Client: What is the target, and where is the site?

Consultant: It is a DUF4907 domain-containing protein from Bacteroidaceae. The site spans strands, loops and part of a helix. Every structure and outcome here is computed, and nothing rests on binding measurements.

Client: The target sequence is: MKQTHQASTGILLLMSLCLCFCTGRKMQDRQQLFTCSPFPTAQGYGYVILQGSDTLIYQPFIPAIGGRRTFPTETQAKNTGQLVVQKLSEGKSPTLTREEVQNCLNKNSH

The starting minibinder is: QVELLNEKEQDEFDLRLLFEILKYGKKQGKPLPGALDVMAYSAEFLEKEGKLDKEEMIKFVSEKTGMSKEDVAPIVDLYIKYYKEFLKEKNQ

The predicted pose of the binder on its target:
């Protein structure tokens, strides 16, 4: 019952901050998700992948199939970039194969 | 013949390399467009030719992407540098 709880008060504050810091960093890391934003170009569409506010990937052309062709539609660019986001979220290489890109180009082309 | 990476190792290497490319682009004050394509075609060249020859890899990647050799070169440099470092760490 003495007022020798300064250490206890400081420890509780530090432990509370530590718990919030650890939990917050884990939640922040999980919630700092990758996002895909398609964008128009002069000849079609591309996409960017963001991690928080950082541009991680700038992709103005269709990947993997060679040349410098742009996506004909915003939906194709978005679908392709979403696959990259999925791979990043799974801790996998964000590179795409030709088959993966072709599938994205053919999806929802209806 | 340069040692090739398995699927899990390639995933780890590619993610580490992407981060290094991002850091390089920030230092240059500009993004490096087509970085993922350069990484993918560099890996294809390595798988096909079994060597980390800078000039041949730049040529192959430039032809595949349609990018200039000037734009491809800094990314291939990072690819080769960090591939060699990755192998050293793996084989320790």
């Amino acid at each position: 019952m003495k007022q020798t709880h300064q250490a206890s008060t400081g420890i509780l504050l530090l432990m509370s901050l530590c718990l919030c810091f650890c939990t917050g960093r884990k939640m922040q890391d999980r919630q700092q998700l990758f996002t895909c934003s398609p964008f128009p170009t002069a000849q079609g569409y591309g996409y960017v992948i963001l991690q928080g506010s950082d541009t991680l990937i700038y992709q103005p052309f269709i990947p993997a199939i060679g040349g410098r062709r742009t996506f004909p539609t915003e939906t194709q660019a978005k679908n392709t970039g979403q696959l990259v986001v999925q791979k990043l979220s799974e801790g996998k290489s964000p590179t795409l194969t030709r088959e993966e890109v072709q599938n994205c180009l053919n999806k929802n082309s209806h | 013949q340069v040692e090739l990476l398995n699927e899990k190792e390639q995933d780890e290497f590619d993610l580490r390399l992407l981060f290094e490319i991002l850091k390089y682009g920030k230092k240059q004050g500009k993004p490096l467009p087509g970085a993922l394509d350069v990484m993918a075609y560099s890996a294809e060249f390595l798988e096909k030719e079994g060597k980390l020859d800078k000039e041949e890899m730049i040529k192959f990647v430039s032809e595949k992407t349609g990018m200039s050799k000037e734009d491809v070169a800094p990314i291939v440099d990072l690819y080769i540098k960090y591939y060699k470092e990755f192998l050293k760490e793996k084989n320790q």

Substitutions are always in the binder, each round building on the current lead. Do D11->E and E44->W improve predicted complementarity? D11 rests against target K92 and hydrogen-bonds to the S93 backbone, while E44 has no lasting contact.

Consultant: No, predicted binding worsens greatly. The binder cannot be placed reliably, and either substitution could be responsible.

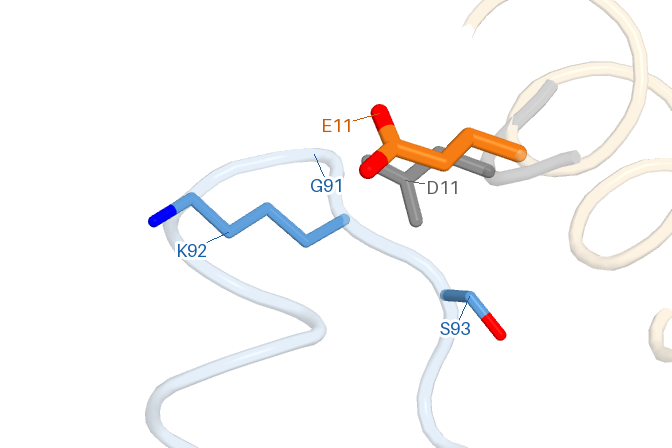
D11->E near target K92 and S93, with the old side chain gray, the new orange and target residues blue. Here and below, any dashes link polar atoms that lie close in one sampled model; the text follows the consensus of the predictions, so the two can differ.

Client: If we introduce L36->F and T65->L, should we expect improvement? L36 lies against target I57 and P94; T65 grazes target G67 and R68.

Consultant: No, expect a large decline, with no dependable pose. Phenylalanine may crowd the leucine's niche, though its effect is not isolated.

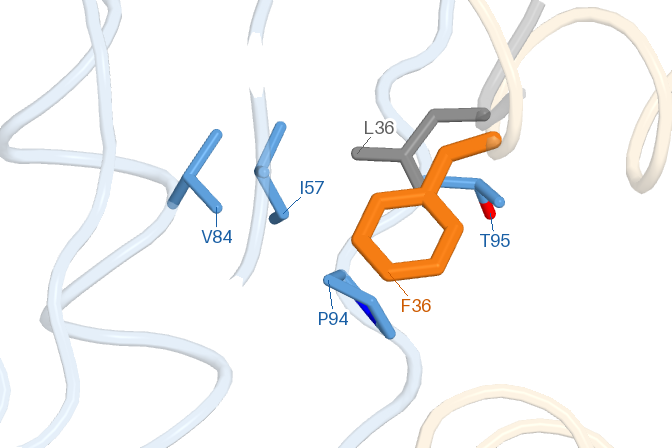
L36->F near target I57, V84 and P94.

Client: Is binding predicted to be better with L15->I, L36->R and G66->M? L15 contacts target G91 and K92, L36 meets I57 and P94, and G66 brushes R68.

Consultant: No, the prediction is far worse, and the placement is uncertain. Putting a charge against nonpolar residues is one plausible cause.

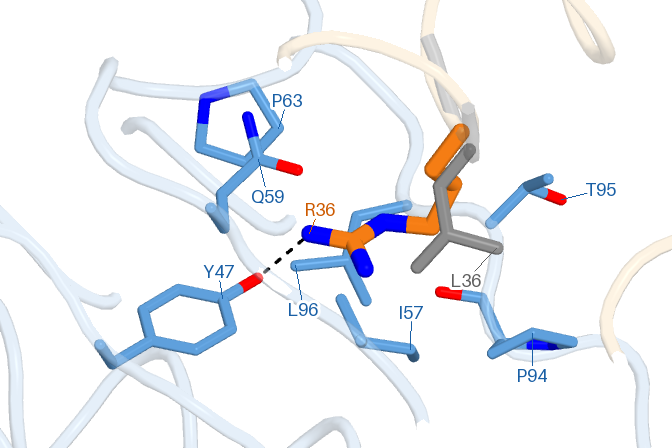
L36->R near target I57, Q59 and P94.

Client: Does D11->N, at the contact with target K92 and S93, make a weaker binder in the model?

Consultant: Yes, it is predicted to be weaker. Asparagine keeps both contacts, but binder K64 loses its backbone hydrogen bond to target G67. Aspartate's negative charge may be useful beside the target's lysine.

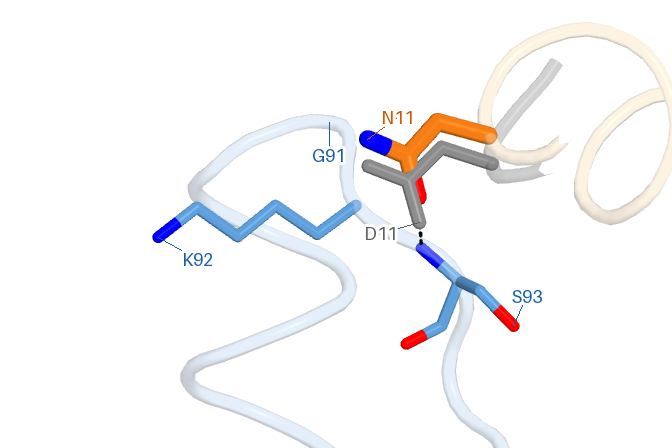
D11->N near target K92 and S93.

Client: Does Y41->L improve the modelled fit? Y41 hydrogen-bonds to the backbone of target A64 and G66.

Consultant: No, predicted binding is essentially unchanged, so the lead stays. Leucine makes no persistent contact, and binder K64 again loses its bond. These exchanges with the target's loop seem to contribute little overall.

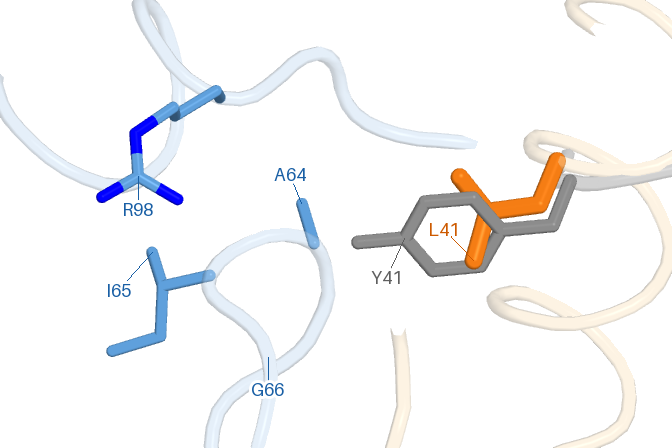
Y41->L near target A64 and G66.

Client: Should we expect a gain from D11->E, D37->N and Y41->H? D37 touches target P63 and bonds to the A64 backbone; D11 holds target K92 and S93, and Y41 the A64 and G66 backbone.

Consultant: No, expect a decline. E11 merely touches target S93, and H41 skims A64. N37 keeps P63 but bonds instead to target Q59 and the I62 backbone. Binder L36 gains contacts while A40 leaves target T95. The lost hydrogen bonds may outweigh the new ones.

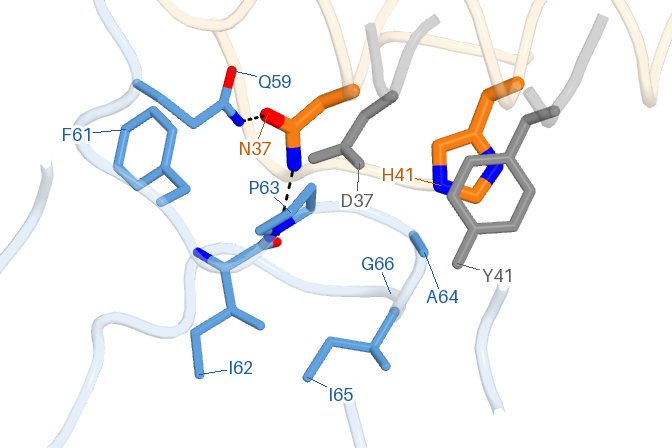
D37->N and Y41->H near target Q59, I62, P63 and A64.

Client: Does the model bind better with D14->E? D14 sits against target S93 and hydrogen-bonds to it.

Consultant: No, predicted binding is worse. Glutamate makes the same contacts, so they do not explain it. Its longer, more flexible side chain may cost more to hold in place.

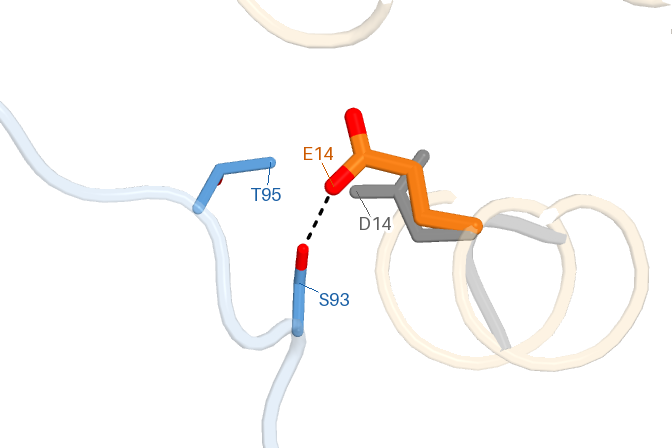
An overlay of D14->E near target S93 and T95.

Client: Would L15->F be predicted to weaken binding? The leucine lies over target G91 and K92.

Consultant: Yes, expect a weaker binder. The ring keeps G91 and reaches target L88, but gives up K92. It probably follows this loop less closely than leucine does.

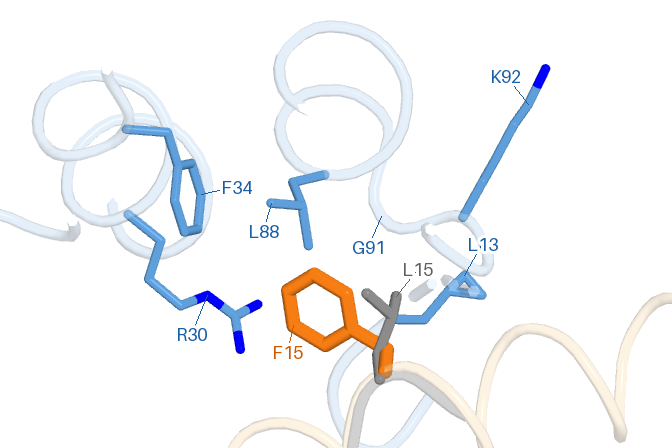
An overlay of L15->F near target L88, G91 and K92.

Client: Do D14->S, L18->Y and L22->V improve predicted complementarity? D14 bonds to target S93, L18 covers L56 and I57, and L22 touches L56.

Consultant: No, modelled binding worsens sharply, and no trustworthy pose emerges. Three contacts along the first helix change together, so blame cannot be assigned.

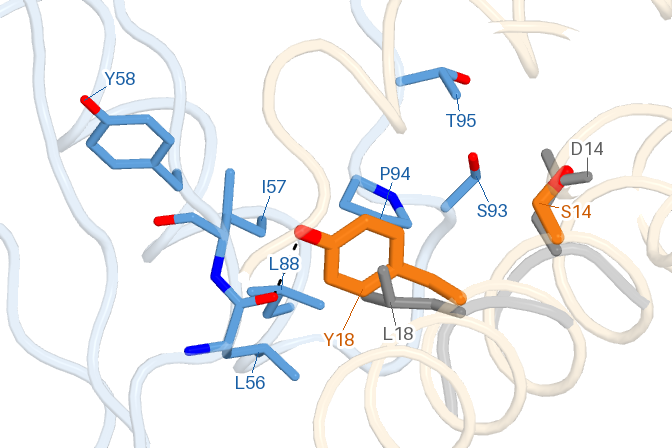
L18->Y and D14->S near target L56, I57 and S93.

Client: If we introduce E44->Y alone, where glutamate makes no stable contact, should the binder improve?

Consultant: No, expect no meaningful change, and the lead stands. Binder T65 gains a backbone bond to target G67, but tyrosine itself finds no steady partner. This position appears peripheral.

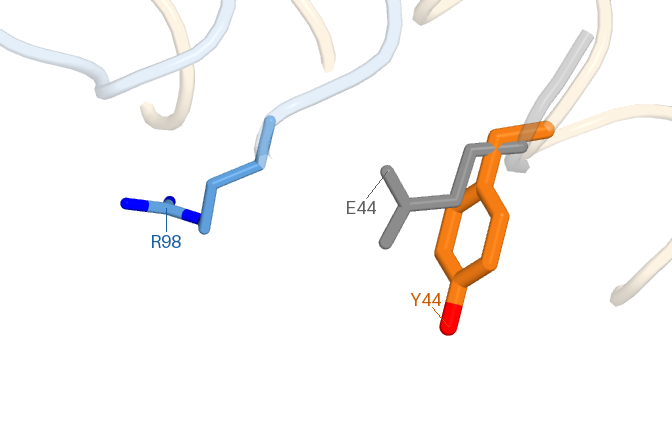
E44->Y near target R98.

Client: Is predicted binding better with L36->K, K64->R and G66->S? L36 contacts target I57 and P94, K64 shares a backbone bond with G67, and G66 grazes R68.

Consultant: No, it is predicted to be far worse, without a credible pose. Charge at binder position 36 is again a suspect, among three changes.

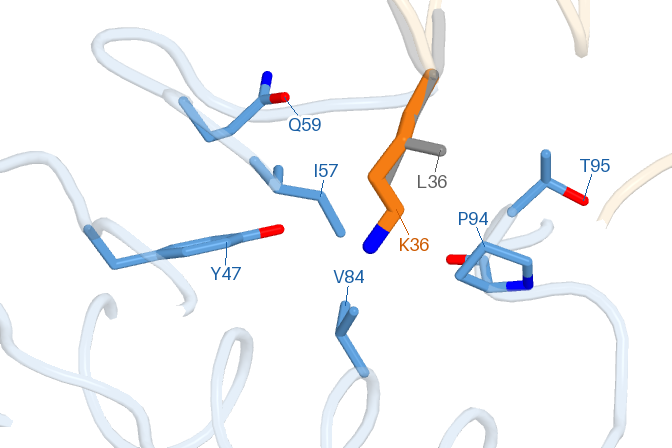
An overlay of L36->K near target I57, V84 and P94.

Client: Do D14->L, L15->G and K64->Q weaken the modelled binding? Those positions meet target S93, the G91 and K92 pair, and G67, respectively.

Consultant: Yes, it is predicted to be much weaker, with the pose unresolved. Leucine's side chain cannot hydrogen-bond, while glycine removes packing and may loosen the helix.

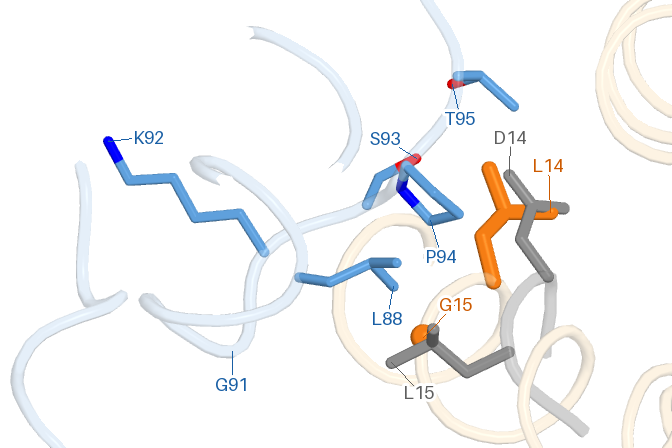
L15->G and D14->L near target G91, K92 and S93.

Client: Do D14->G and K26->E improve the predicted fit? D14 bonds to target S93, and K26 forms a salt bridge with target D54.

Consultant: No, predicted binding falls steeply, and no placement is convincing. Losing the serine's partner and turning a salt bridge into repulsion could both contribute.

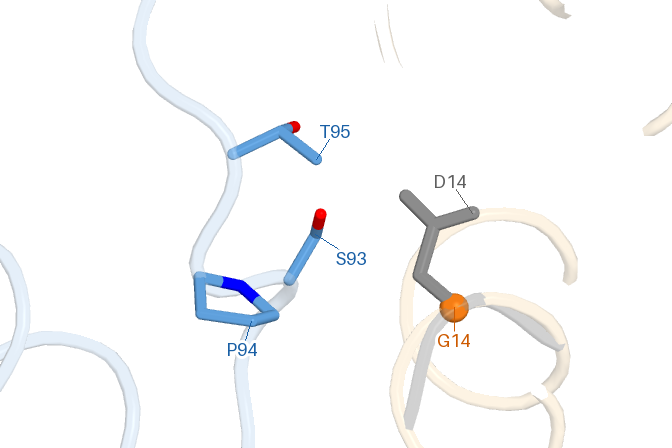
An overlay of D14->G near target S93, P94 and T95.

Client: Should we expect improvement from L18->F and G34->S? L18 rests on target L56 and I57; G34 only brushes target Y58 and Q59.

Consultant: Yes, improvement is expected, and this becomes the current lead. F18 contacts target I57, L88 and P94. S34 makes a backbone-to-backbone bond with target Y58 and another hydrogen bond to Q59. Binder Y41 gains packing, while K26 loses its salt bridge and P33 leaves target P60. Either substitution could supply the gain.

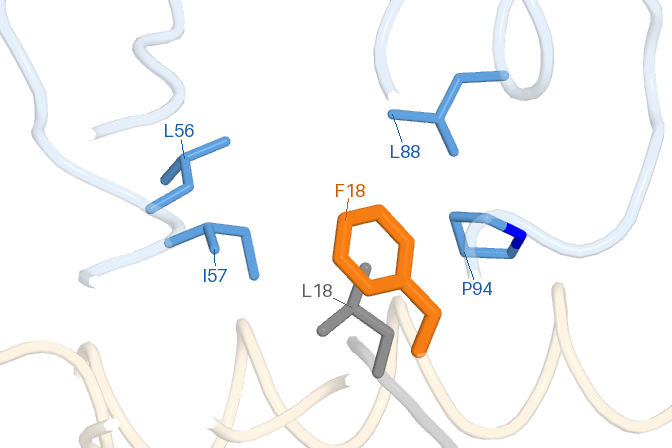
L18->F near target L56, I57, L88 and P94.

Client: Is binding predicted to be better with S34->G, keeping F18? The serine bonds to target Y58 and Q59.

Consultant: No, the prediction is worse, so serine stays. Glycine keeps the Y58 bond but loses Q59. The K26 salt bridge returns, while binder F19 leaves target F34. Serine probably helps through its hydroxyl or by stiffening the binder's loop.

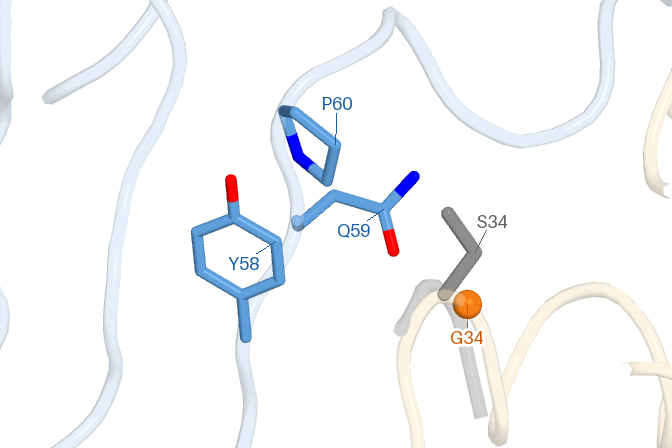
S34->G near target Y58, Q59 and P60.

Client: Do Q10->L, F18->L and L32->P make a weaker binder in the model? Q10 has no regular contact, F18 meets target I57, L88 and P94, and L32 skims Y58.

Consultant: Not weaker; it is predicted to be stronger, and becomes the current lead. L18 returns to target L56 and I57, while L10 just reaches S93 and P32 still skims Y58. Binder F19 moves from target F34 to Q51 and L56, K26 lies against D54, and Y41 loses its packing on A64. Proline may steady the loop, but no single substitution can take the credit.

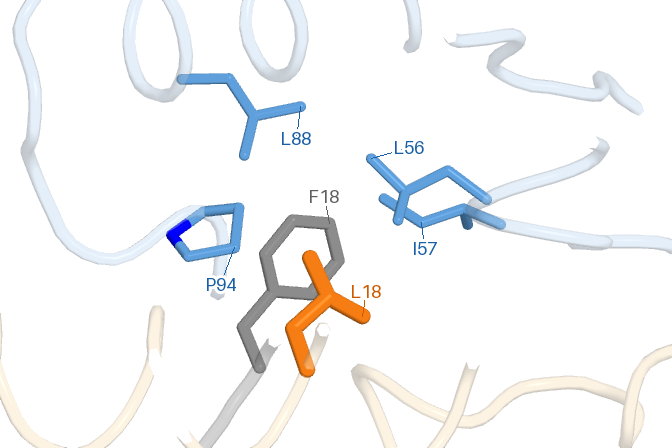
F18->L near target L56, I57, L88 and P94.

Client: Do K26->R, L36->R and Y41->F improve modelled complementarity? K26 pairs with target D54, L36 nestles among I57, V84 and P94, and Y41 bonds to the A64 and G66 backbone.

Consultant: No, predicted binding worsens greatly, and the binder adopts a different pose. R26 bonds to the target's L88 backbone, R36 touches L56 and bonds to its backbone, and F41 has no lasting contact. Arginine may be incompatible with the leucine's nonpolar niche.

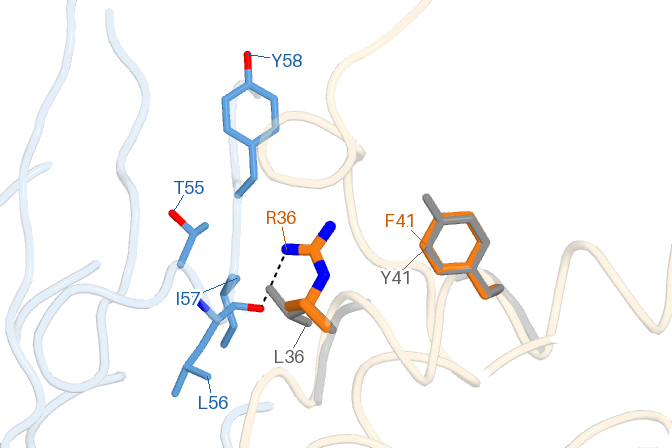
An overlay of L36->R and Y41->F near target L56, I57 and Y58.

Client: If we introduce L22->K, where leucine touches target L56, should we expect improvement?

Consultant: Yes, a gain is expected, making this the current lead. Lysine keeps the L56 contact and adds a hydrogen bond to target Q51 and a salt bridge with D54. Its hydrocarbon stem apparently does leucine's job while its charged tip reaches polar partners.

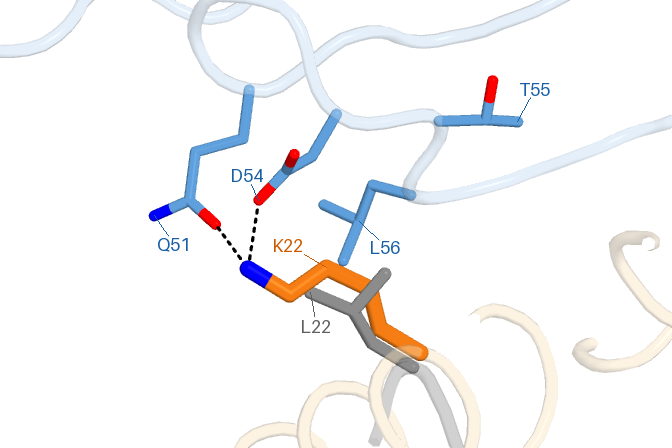
L22->K near target Q51, D54 and L56.

Client: Is predicted binding better with L36->Y? The leucine sits against target I57 and P94.

Consultant: No, it is predicted to be far worse. The pose shifts, and tyrosine contacts target P94 and T95 but misses I57. Binder F19 loses target L56, and A40 loses T95. This isolated change, like the combinations before it, suggests a snug niche suited to leucine.

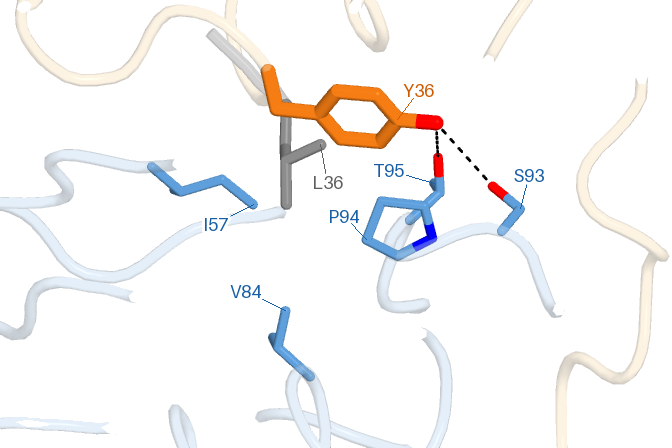
L36->Y near target I57, P94 and T95.

Client: Which design comes out best overall?

Consultant: The lead from the L22->K round, carrying Q10->L, L22->K, L32->P and G34->S. Its modelled interface is confident, and it is predicted to bind far better than the start.

Its sequence is: QVELLNEKELDEFDLRLLFEIKKYGKKQGKPPPSALDVMAYSAEFLEKEGKLDKEEMIKFVSEKTGMSKEDVAPIVDLYIKYYKEFLKEKNQ

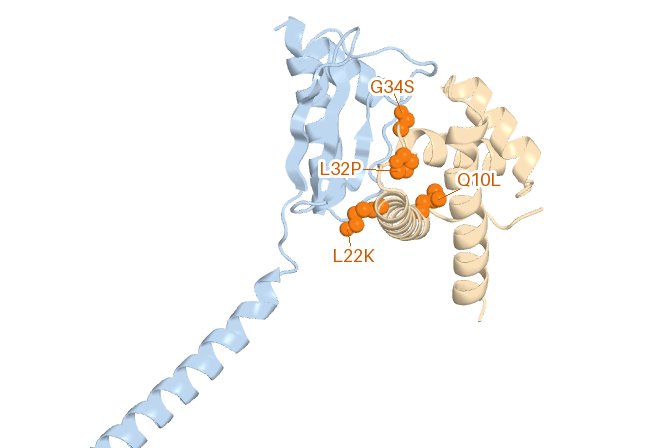
The final complex, with the target pale blue, the binder pale orange and side chains that differ from the start as orange spheres.

Client: What does this target want from a binder?

Consultant: The predictions favor nonpolar packing bordered by well-placed polar groups. Binder L36 fits against target I57 and P94, L18 and F19 cover L56, and L15 follows G91 and K92. Short acidic side chains at binder positions 11 and 14 suit target K92 and S93. Lysines at 22 and 26 pair with target D54, and serine at 34 secures the strand at Y58. Binder positions 41 and 44 appear more tolerant.

The predictions argue against rings at binder positions 15 and 36, removing the charge at 11 and lengthening the acid at 14. Charge at 36 and an acid at 26 also look unfavorable, though both appear only alongside other substitutions.